The starting design is a nanobody modelled against bacterial thioredoxin, lying across a surface of helices and strands. Residues are numbered sequentially along each chain, rather than by an antibody scheme.

Target: MAENSATVAVTDDSFNQDVLSSSTPVLVDFWATWCGPCKMVAPVLEEIASEKAGDLKVAKIDVDANPATARDFQVVSIPTLILFKDGQPVKRIVGAKGKAALLREIADDLG

Starting nanobody: DVQLQASGGGSVQAGGSLRLSCVASQNLDDFLSMGWYRQVPGSQRERVALILARFTVYAGSVEGRFTISRDNAKNSIYLQMNNLKPEDSAVYYCRAGDFRSYWGQGTQVTVSS

Folding the sequences together gives this model.
């Protein structure tokens, strides 16, 4: 990911440290370069990551480059977002959604 | 219906060890995650250790002292707890599932100075 981005790129090798071991909830975007709807979600995720800094971490993982993690969490379509809290997947959001919809989906989990 | 049976709690002196066991009513491969949580009265359950897919995750306060493991042939997960400290005293619960949680009955661990 670009260094000026509020979202964090993660990989099969960094997922445990960057997502599962995080003390902050992590919303993980499973995406690929061929995925048109994923491109529509990307700017929404940058806004959320910037606005919720300190309370929510937003990570992105390219499923073509990192197929093991997509397999681990049974991601069969993209975009898929999974919210992790204390290493536990607590919410799965399938498909492209707008900012307000995404925030509503995760609100109860961001105490 | 998933049933989880936890056992192995007890009382030990600080510096001692205990091994908790949790037997599931079905194959562990049916679950995305499995692990151990603990709770002291008046607090929320906190994650201690979990196996999530190919990952193993520990609370920072127990890392290096506790080891989670699984035995698929026995449908069991274990928590080996070494160098126990009084602050490890709690009711320990095993958990399995995916986005839905199934919980075992708690087993008390008490560590005295």
């Amino acid at each position: 990911m670009a260094e000026n981005s509020a979202t964090v790129a993660v990989t099969d090798d960094s997922f445990n440290q960057d997502v599962l071991s995080s003390s902050t909830p992590v919303l993980v975007d499973f995406w690929a370069t061929w995925c048109g709807p994923c491109k529509m979600v990307a700017p929404v995720l940058e806004e959320i990551a910037s606005e919720k800094a300190g309370d929510l971490k937003v990570a992105k993982i390219d499923v073509d480059a990192n197929p093991a993690t997509a397999r681990d969490f049974q991601v069969v379509s993209i975009p898929t977002l999974i919210l992790f809290k204390d290493g536990q997947p607590v919410k799965r959001i399938v498909g492209a959604k707008g900012k307000a919809a995404l925030l509503r989906e995760i609100a109860d989990d961001l105490g | 219906d998933v049933q989880l049976q936890a056992s192995g709690g007890g009382s030990v002196q600080a510096g001692g060890s205990l091994r908790l066991s949790c037997v599931a009513s079905q194959n562990l491969d049916d679950f995305l995650s499995m692990g151990w949580y603990r709770q002291v009265p008046g607090s929320q359950r906190e994650r201690v250790a979990l196996i999530l897919a190919r990952f193993t995750v520990y609370a920072g306060s127990v890392e290096g002292r506790f080891t989670i493991s699984r035995d698929n042939a026995k449908n069991s997960i274990y928590l080996q707890m070494n160098n126990l400290k009084p602050e490890d005293s709690a009711v320990y619960y095993c958990r399995a599932g995916d986005f839905r949680s199934y919980w075992g009955q708690g087993t008390q661990v008490t560590v005295s100075s």

In the binder's CDR2, Leu52 and Phe55 rest on the target's Leu20 and Phe73, while Arg54 forms salt bridges with its Asp12 and Asp72. CDR1 contributes Leu32, also against Phe73, and Ser33, which hydrogen-bonds to the target's Gln88. From CDR3, Arg95 bonds to the same glutamine, and Phe99 covers the target's Ile82 and the strand from Pro89 to Arg92. All structures here, and every gain or loss in binding, are computed rather than measured.

The first candidate, S33Y with R54Y, is a far poorer predicted binder. It has no reliable pose, so any explanation is an inference. One tyrosine may crowd the target's Gln88, and the other removes the positive charge facing its two aspartates.

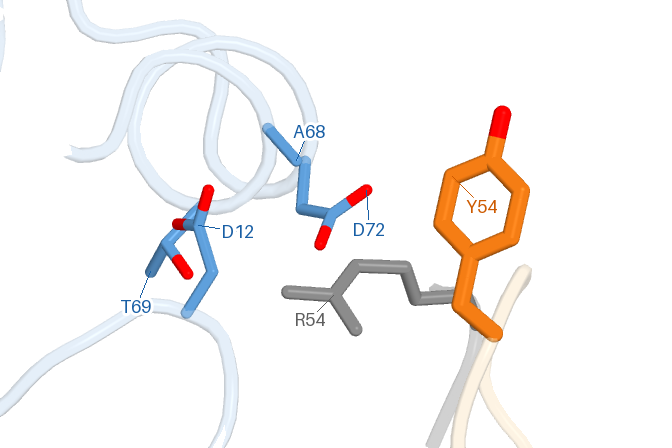
R54Y laid onto the parent's pose near Asp12, Thr69 and Asp72, with the old side chain gray, the new one orange and target residues blue. Dashes in these pictures mark polar contacts in a single prediction; the description keeps to bonds found in a majority of the models.

Combining L52F, F55H, D98P and F99N has a strongly negative predicted effect. The model cannot place this candidate with confidence. Three hydrophobic contacts change at once, and proline may also restrict the shape of CDR3.

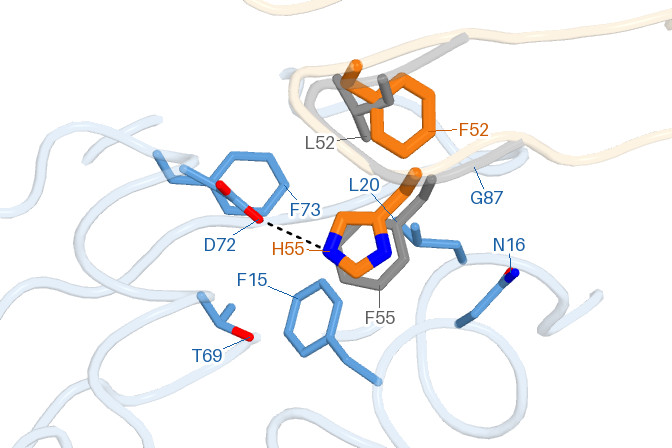
F55H and L52F near the target's Phe15, Asn16, Leu20 and Phe73.

L50V, L52A, R54V and F99Y together are expected to hurt greatly, and the pose is uncertain. Three CDR2 side chains shrink, and valine cannot replace the salt bridges of the binder's Arg54, but no single substitution can be blamed.

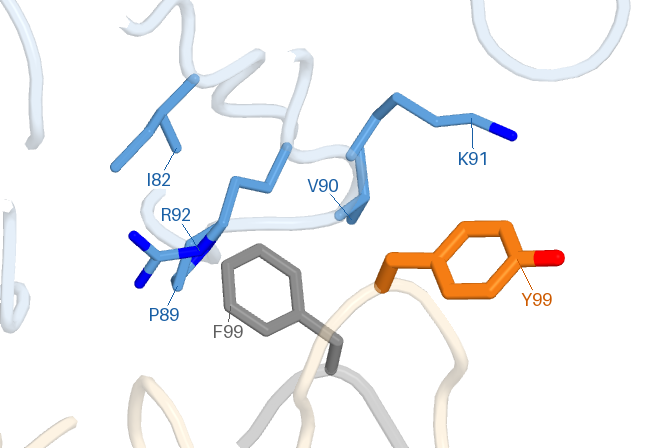
F99Y beside the target's Ile82 and Pro89 to Arg92.

With D29E and F55Q, the candidate is a better predicted binder and becomes the parent. Glutamine gives up the phenylalanine's contacts with the target's Phe15 and Phe73, but still lies against Leu20 and adds a hydrogen bond to Asn16. An amide plausibly suits this partly polar spot. Position 29 in CDR1 makes no lasting contact with either side chain, though an indirect contribution remains possible.

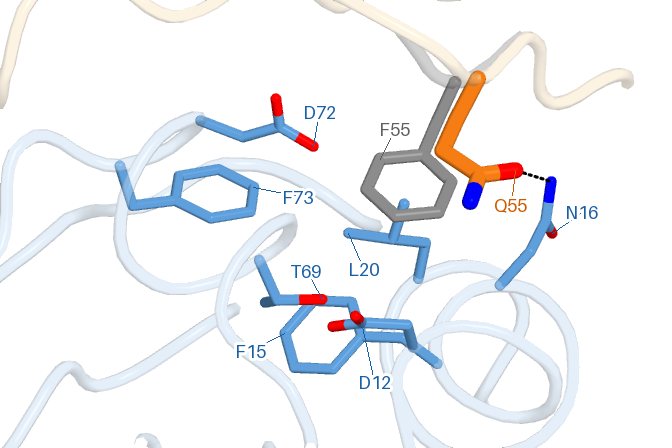
F55Q near the target's Phe15, Asn16, Leu20 and Phe73.

The predicted effect of L32Q with F99Y is negative. The binder's Leu32 touches the target's Phe73, Gln74 and Pro89, whereas glutamine keeps only Pro89. Tyr99 still follows the target strand but loses Ile82. Both substitutions add polarity and shed hydrophobic contact, which probably accounts for the decline.

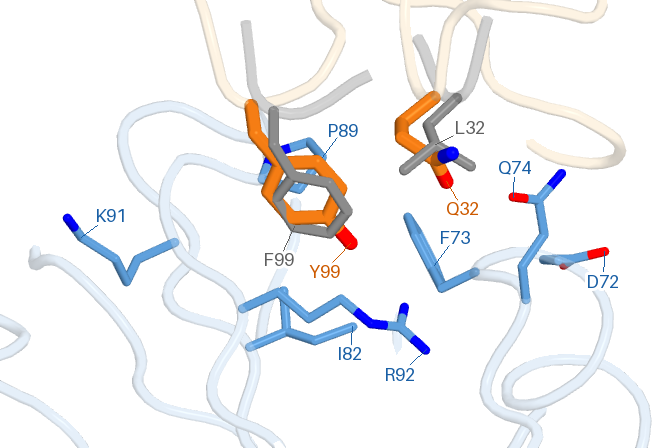
F99Y and L32Q among the target's Phe73, Gln74, Ile82 and Pro89.

A candidate carrying L32Y, A53M, R54M and F99Y is a much poorer predicted binder, with no dependable pose. Methionine at position 54 has length but no charge to pair with the target's Asp72, and the other three substitutions add bulk at existing contacts.

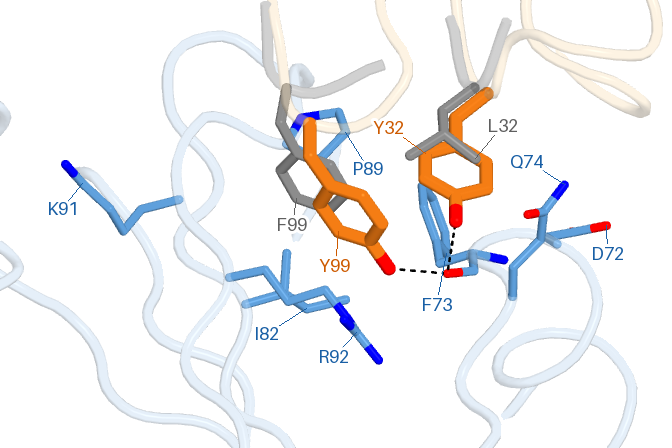
L32Y and F99Y near the target's Phe73, Gln74, Ile82 and Arg92.

R95N with F99R is expected to hurt severely. Without a trustworthy pose, the parent offers the only clues: asparagine may be too short to reach the target's Gln88, and arginine would replace an aromatic ring with a positive charge near its Lys91 and Arg92.

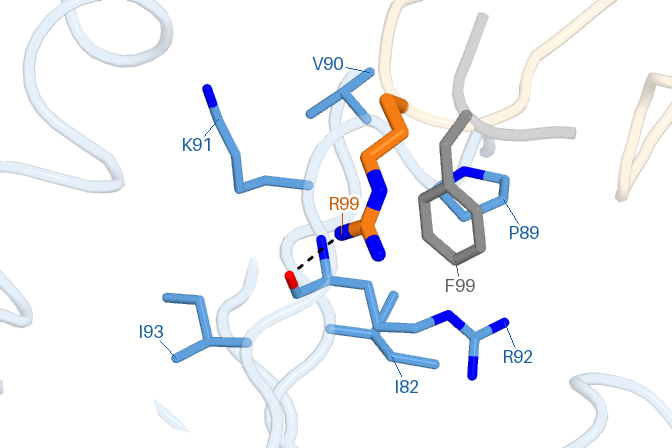
F99R beside the target's Ile82, Lys91 and Arg92.

For L32G, L52H, Q55A and R95Y, the predicted effect is sharply negative and the placement unresolved. Glycine removes a side chain from the target's Phe73, and alanine cannot make the side-chain bond to its Asn16. With all three CDRs altered, the cause cannot be narrowed further.

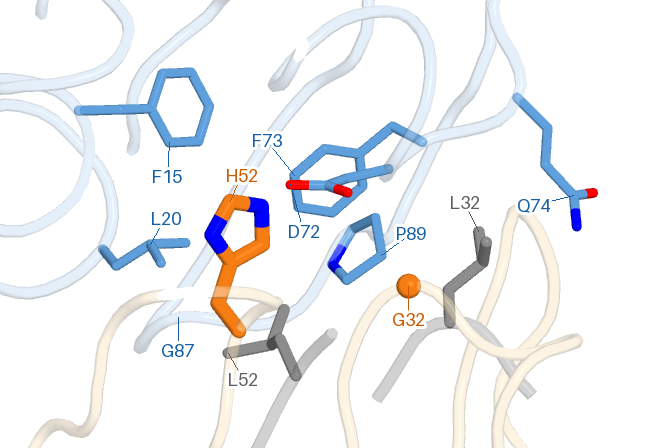
L52H and L32G around the target's Leu20, Phe73 and Pro89.

Pairing L32T with T56Y gives a far poorer predicted binder that settles into no clear pose. Threonine offers less hydrophobic surface to the target's Phe73. The binder's Thr56 bonds to the target's Asn16 through its backbone, so any harm from tyrosine might come through crowding or altered CDR2 shape.

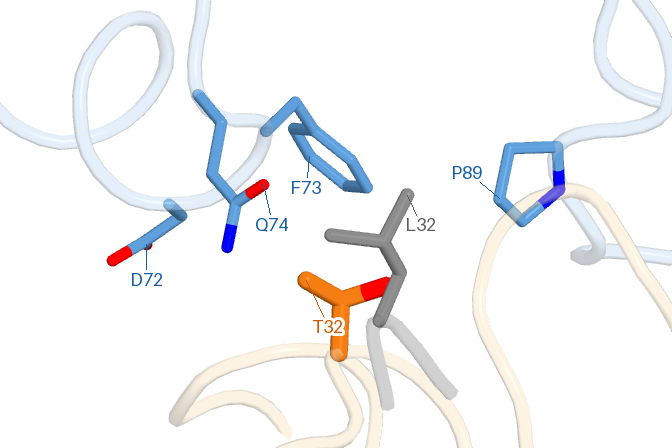
L32T near the target's Phe73, Gln74 and Pro89.

L50K and R54W are together expected to hurt substantially, and no convincing pose emerges. Lysine puts a charge where the binder's Leu50 nestles against the target's Gly87 and Gln88, while tryptophan forfeits the salt bridge to its Asp72.

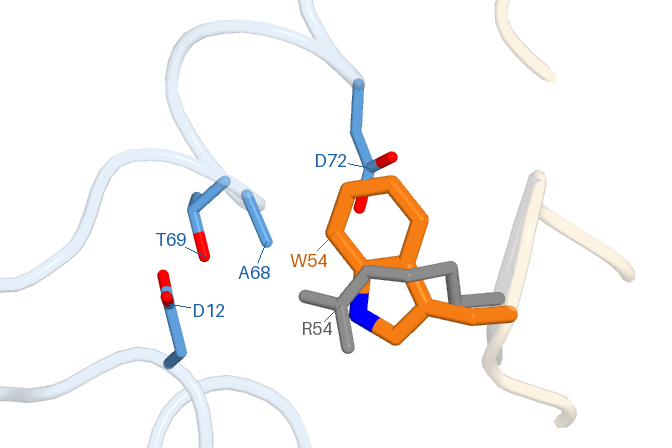
R54W laid onto the parent's pose near the target's Ala68, Thr69 and Asp72.

The predicted effect of S33N with R54Y is also heavily negative, with the pose in doubt. Asparagine may disturb the bond to the target's Gln88. However, every candidate so far that replaces the binder's Arg54 has fared badly, which suggests that its charge matters.

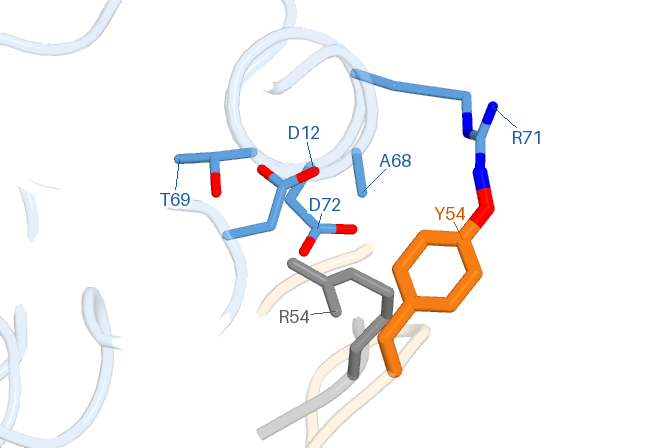
R54Y near the target's Ala68, Arg71 and Asp72.

Q55N with G97T is expected to help, and both substitutions pass into the new parent. The shorter Asn55 still touches the target's Asn16 and Leu20 but loses its hydrogen bond. In CDR3, where Gly97 made no steady contact, threonine meets the target's Gln88 and Pro89 and bonds to Gln88, while the binder's Arg95 stops doing so. Threonine's hydroxyl and methyl groups make it the likelier source of the gain, although it is not tested alone.

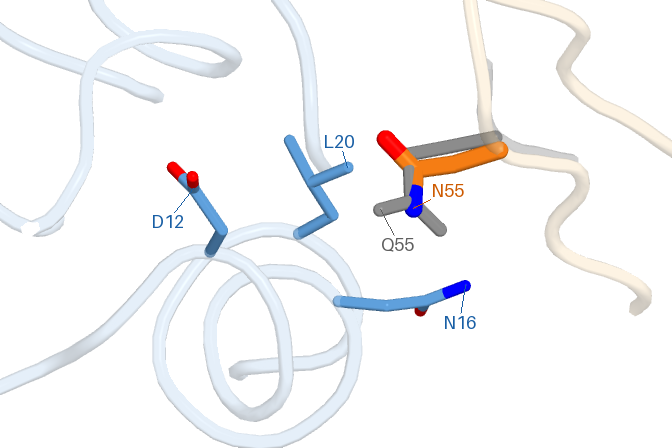
Q55N beside the target's Asp12, Asn16 and Leu20.

The candidate with S33T, L52A, N55Q and R100N is a far better predicted binder, and all four are carried forward. Thr33 keeps the hydrogen bond to the target's Gln88 and adds contact with its Pro89, and Gln55 recovers the bond to its Asn16. In the binder's framework, Arg47 gains a salt bridge to the target's Asp86. Ala52 leaves the target's Leu20 and only grazes Phe73, while CDR3 position 100 makes no persistent contact before or after, so the contacts explain no benefit from these two. L52A also appeared in a much poorer candidate, showing how little a combined result says about one substitution.

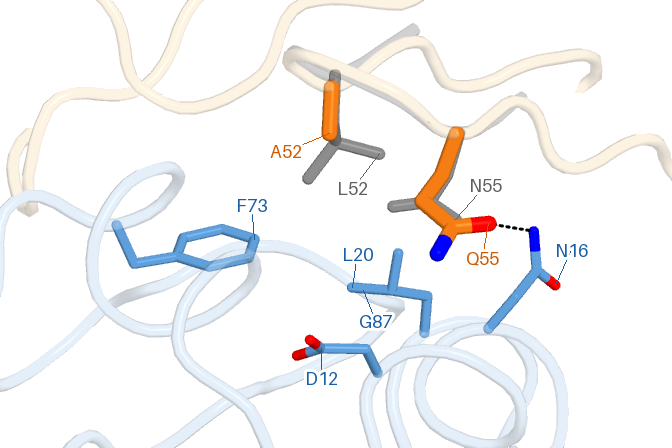
N55Q and L52A near the target's Asn16, Leu20 and Phe73.

Restoring two starting residues through T33S and Q55F has a negative predicted effect. Serine keeps the bond to the target's Gln88 but loses Pro89, and phenylalanine trades the bond to its Asn16 for contact with Phe15. The binder's Arg54 regains interactions with the target's Asp12 and Thr69, yet these apparently do not compensate.

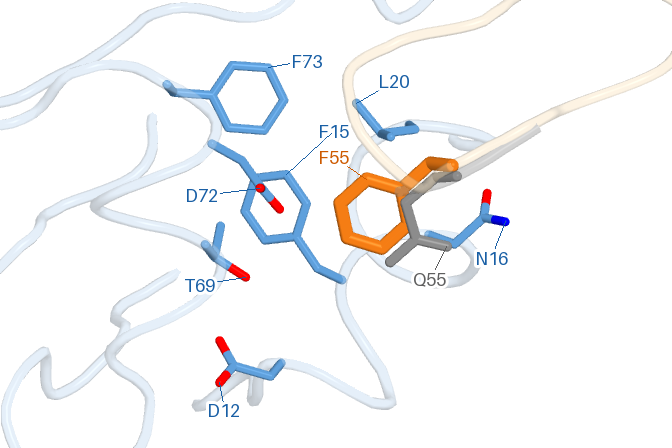
Q55F near the target's Phe15, Asn16 and Leu20.

L32Y with R95M yields a poorer predicted binder. Tyr32 retains the leucine's contacts and adds hydrogen bonds to the target's Gln74 and Arg92, and Met95 still leans on its Gln88. However, the binder's Phe99 loses a backbone-to-backbone hydrogen bond with the target's Pro89. New side-chain bonds may not repay a disturbed fit along the strand.

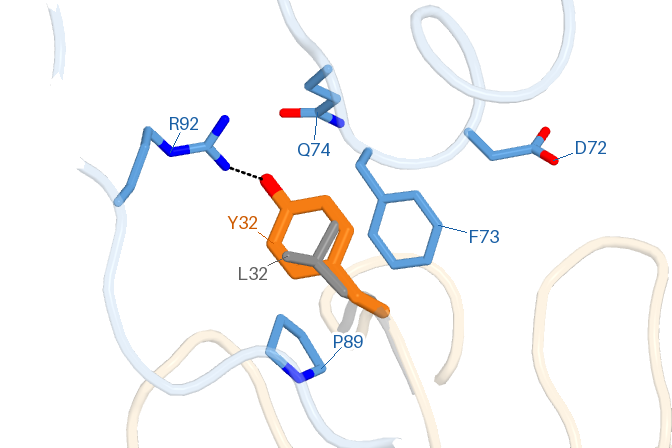
L32Y near the target's Phe73, Gln74 and Arg92.

R54G with R95F is expected to hurt considerably. Glycine abandons the salt bridge and packing with the target's Asp72. Phe95 still touches the target's Gln88, but the binder's Thr33 and Thr97 both lose their bonds to it, and Arg47 loses its salt bridge to Asp86. The pair seems to loosen polar contacts across the interface.

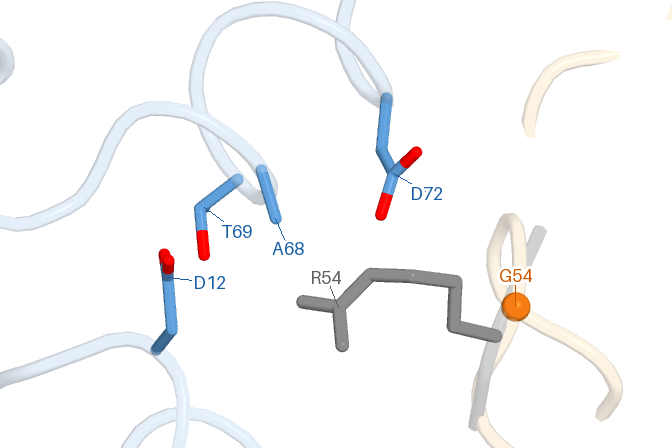
R54G near the target's Asp12, Thr69 and Asp72.

The best design overall is the parent established by S33T, L52A, N55Q and R100N. It differs from the start by D29E, S33T, L52A, F55Q, G97T and R100N, and is a far better predicted binder with a confidently modelled interface.

Its sequence is: DVQLQASGGGSVQAGGSLRLSCVASQNLEDFLTMGWYRQVPGSQRERVALIAARQTVYAGSVEGRFTISRDNAKNSIYLQMNNLKPEDSAVYYCRATDFNSYWGQGTQVTVSS

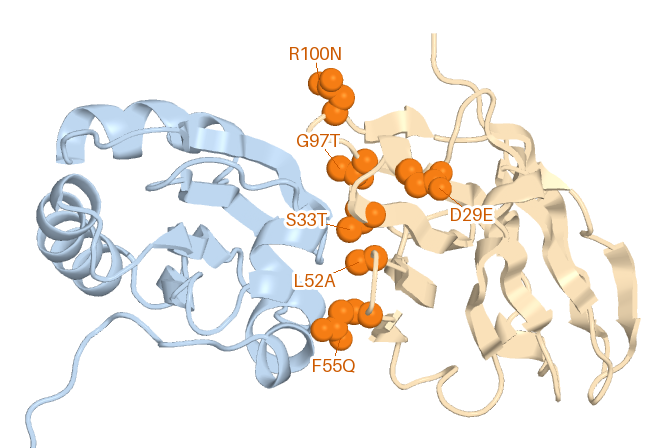
The whole final complex, with the target pale blue, the binder pale orange and side chains that differ from the start as orange spheres.

Against this target, the predictions favor hydrophobic packing bordered by well-placed polar groups. Leucine at binder position 32 suits the target's Phe73 and Pro89, and phenylalanine at 99 suits its Ile82 and the adjoining strand. Arginines at binder positions 47 and 54 complement the target's Asp86 and Asp72. Threonines at 33 and 97 both bond to the target's Gln88 while touching its Pro89, and glutamine at 55 bonds to its Asn16 while resting on Leu20. Binder position 52 can be small in this setting.

The predictions discourage removing the charge at binder position 54, replacing Arg95, or putting more polar side chains at 32 and 99. Because every candidate combines substitutions, these preferences are inferred from recurring patterns rather than established one position at a time.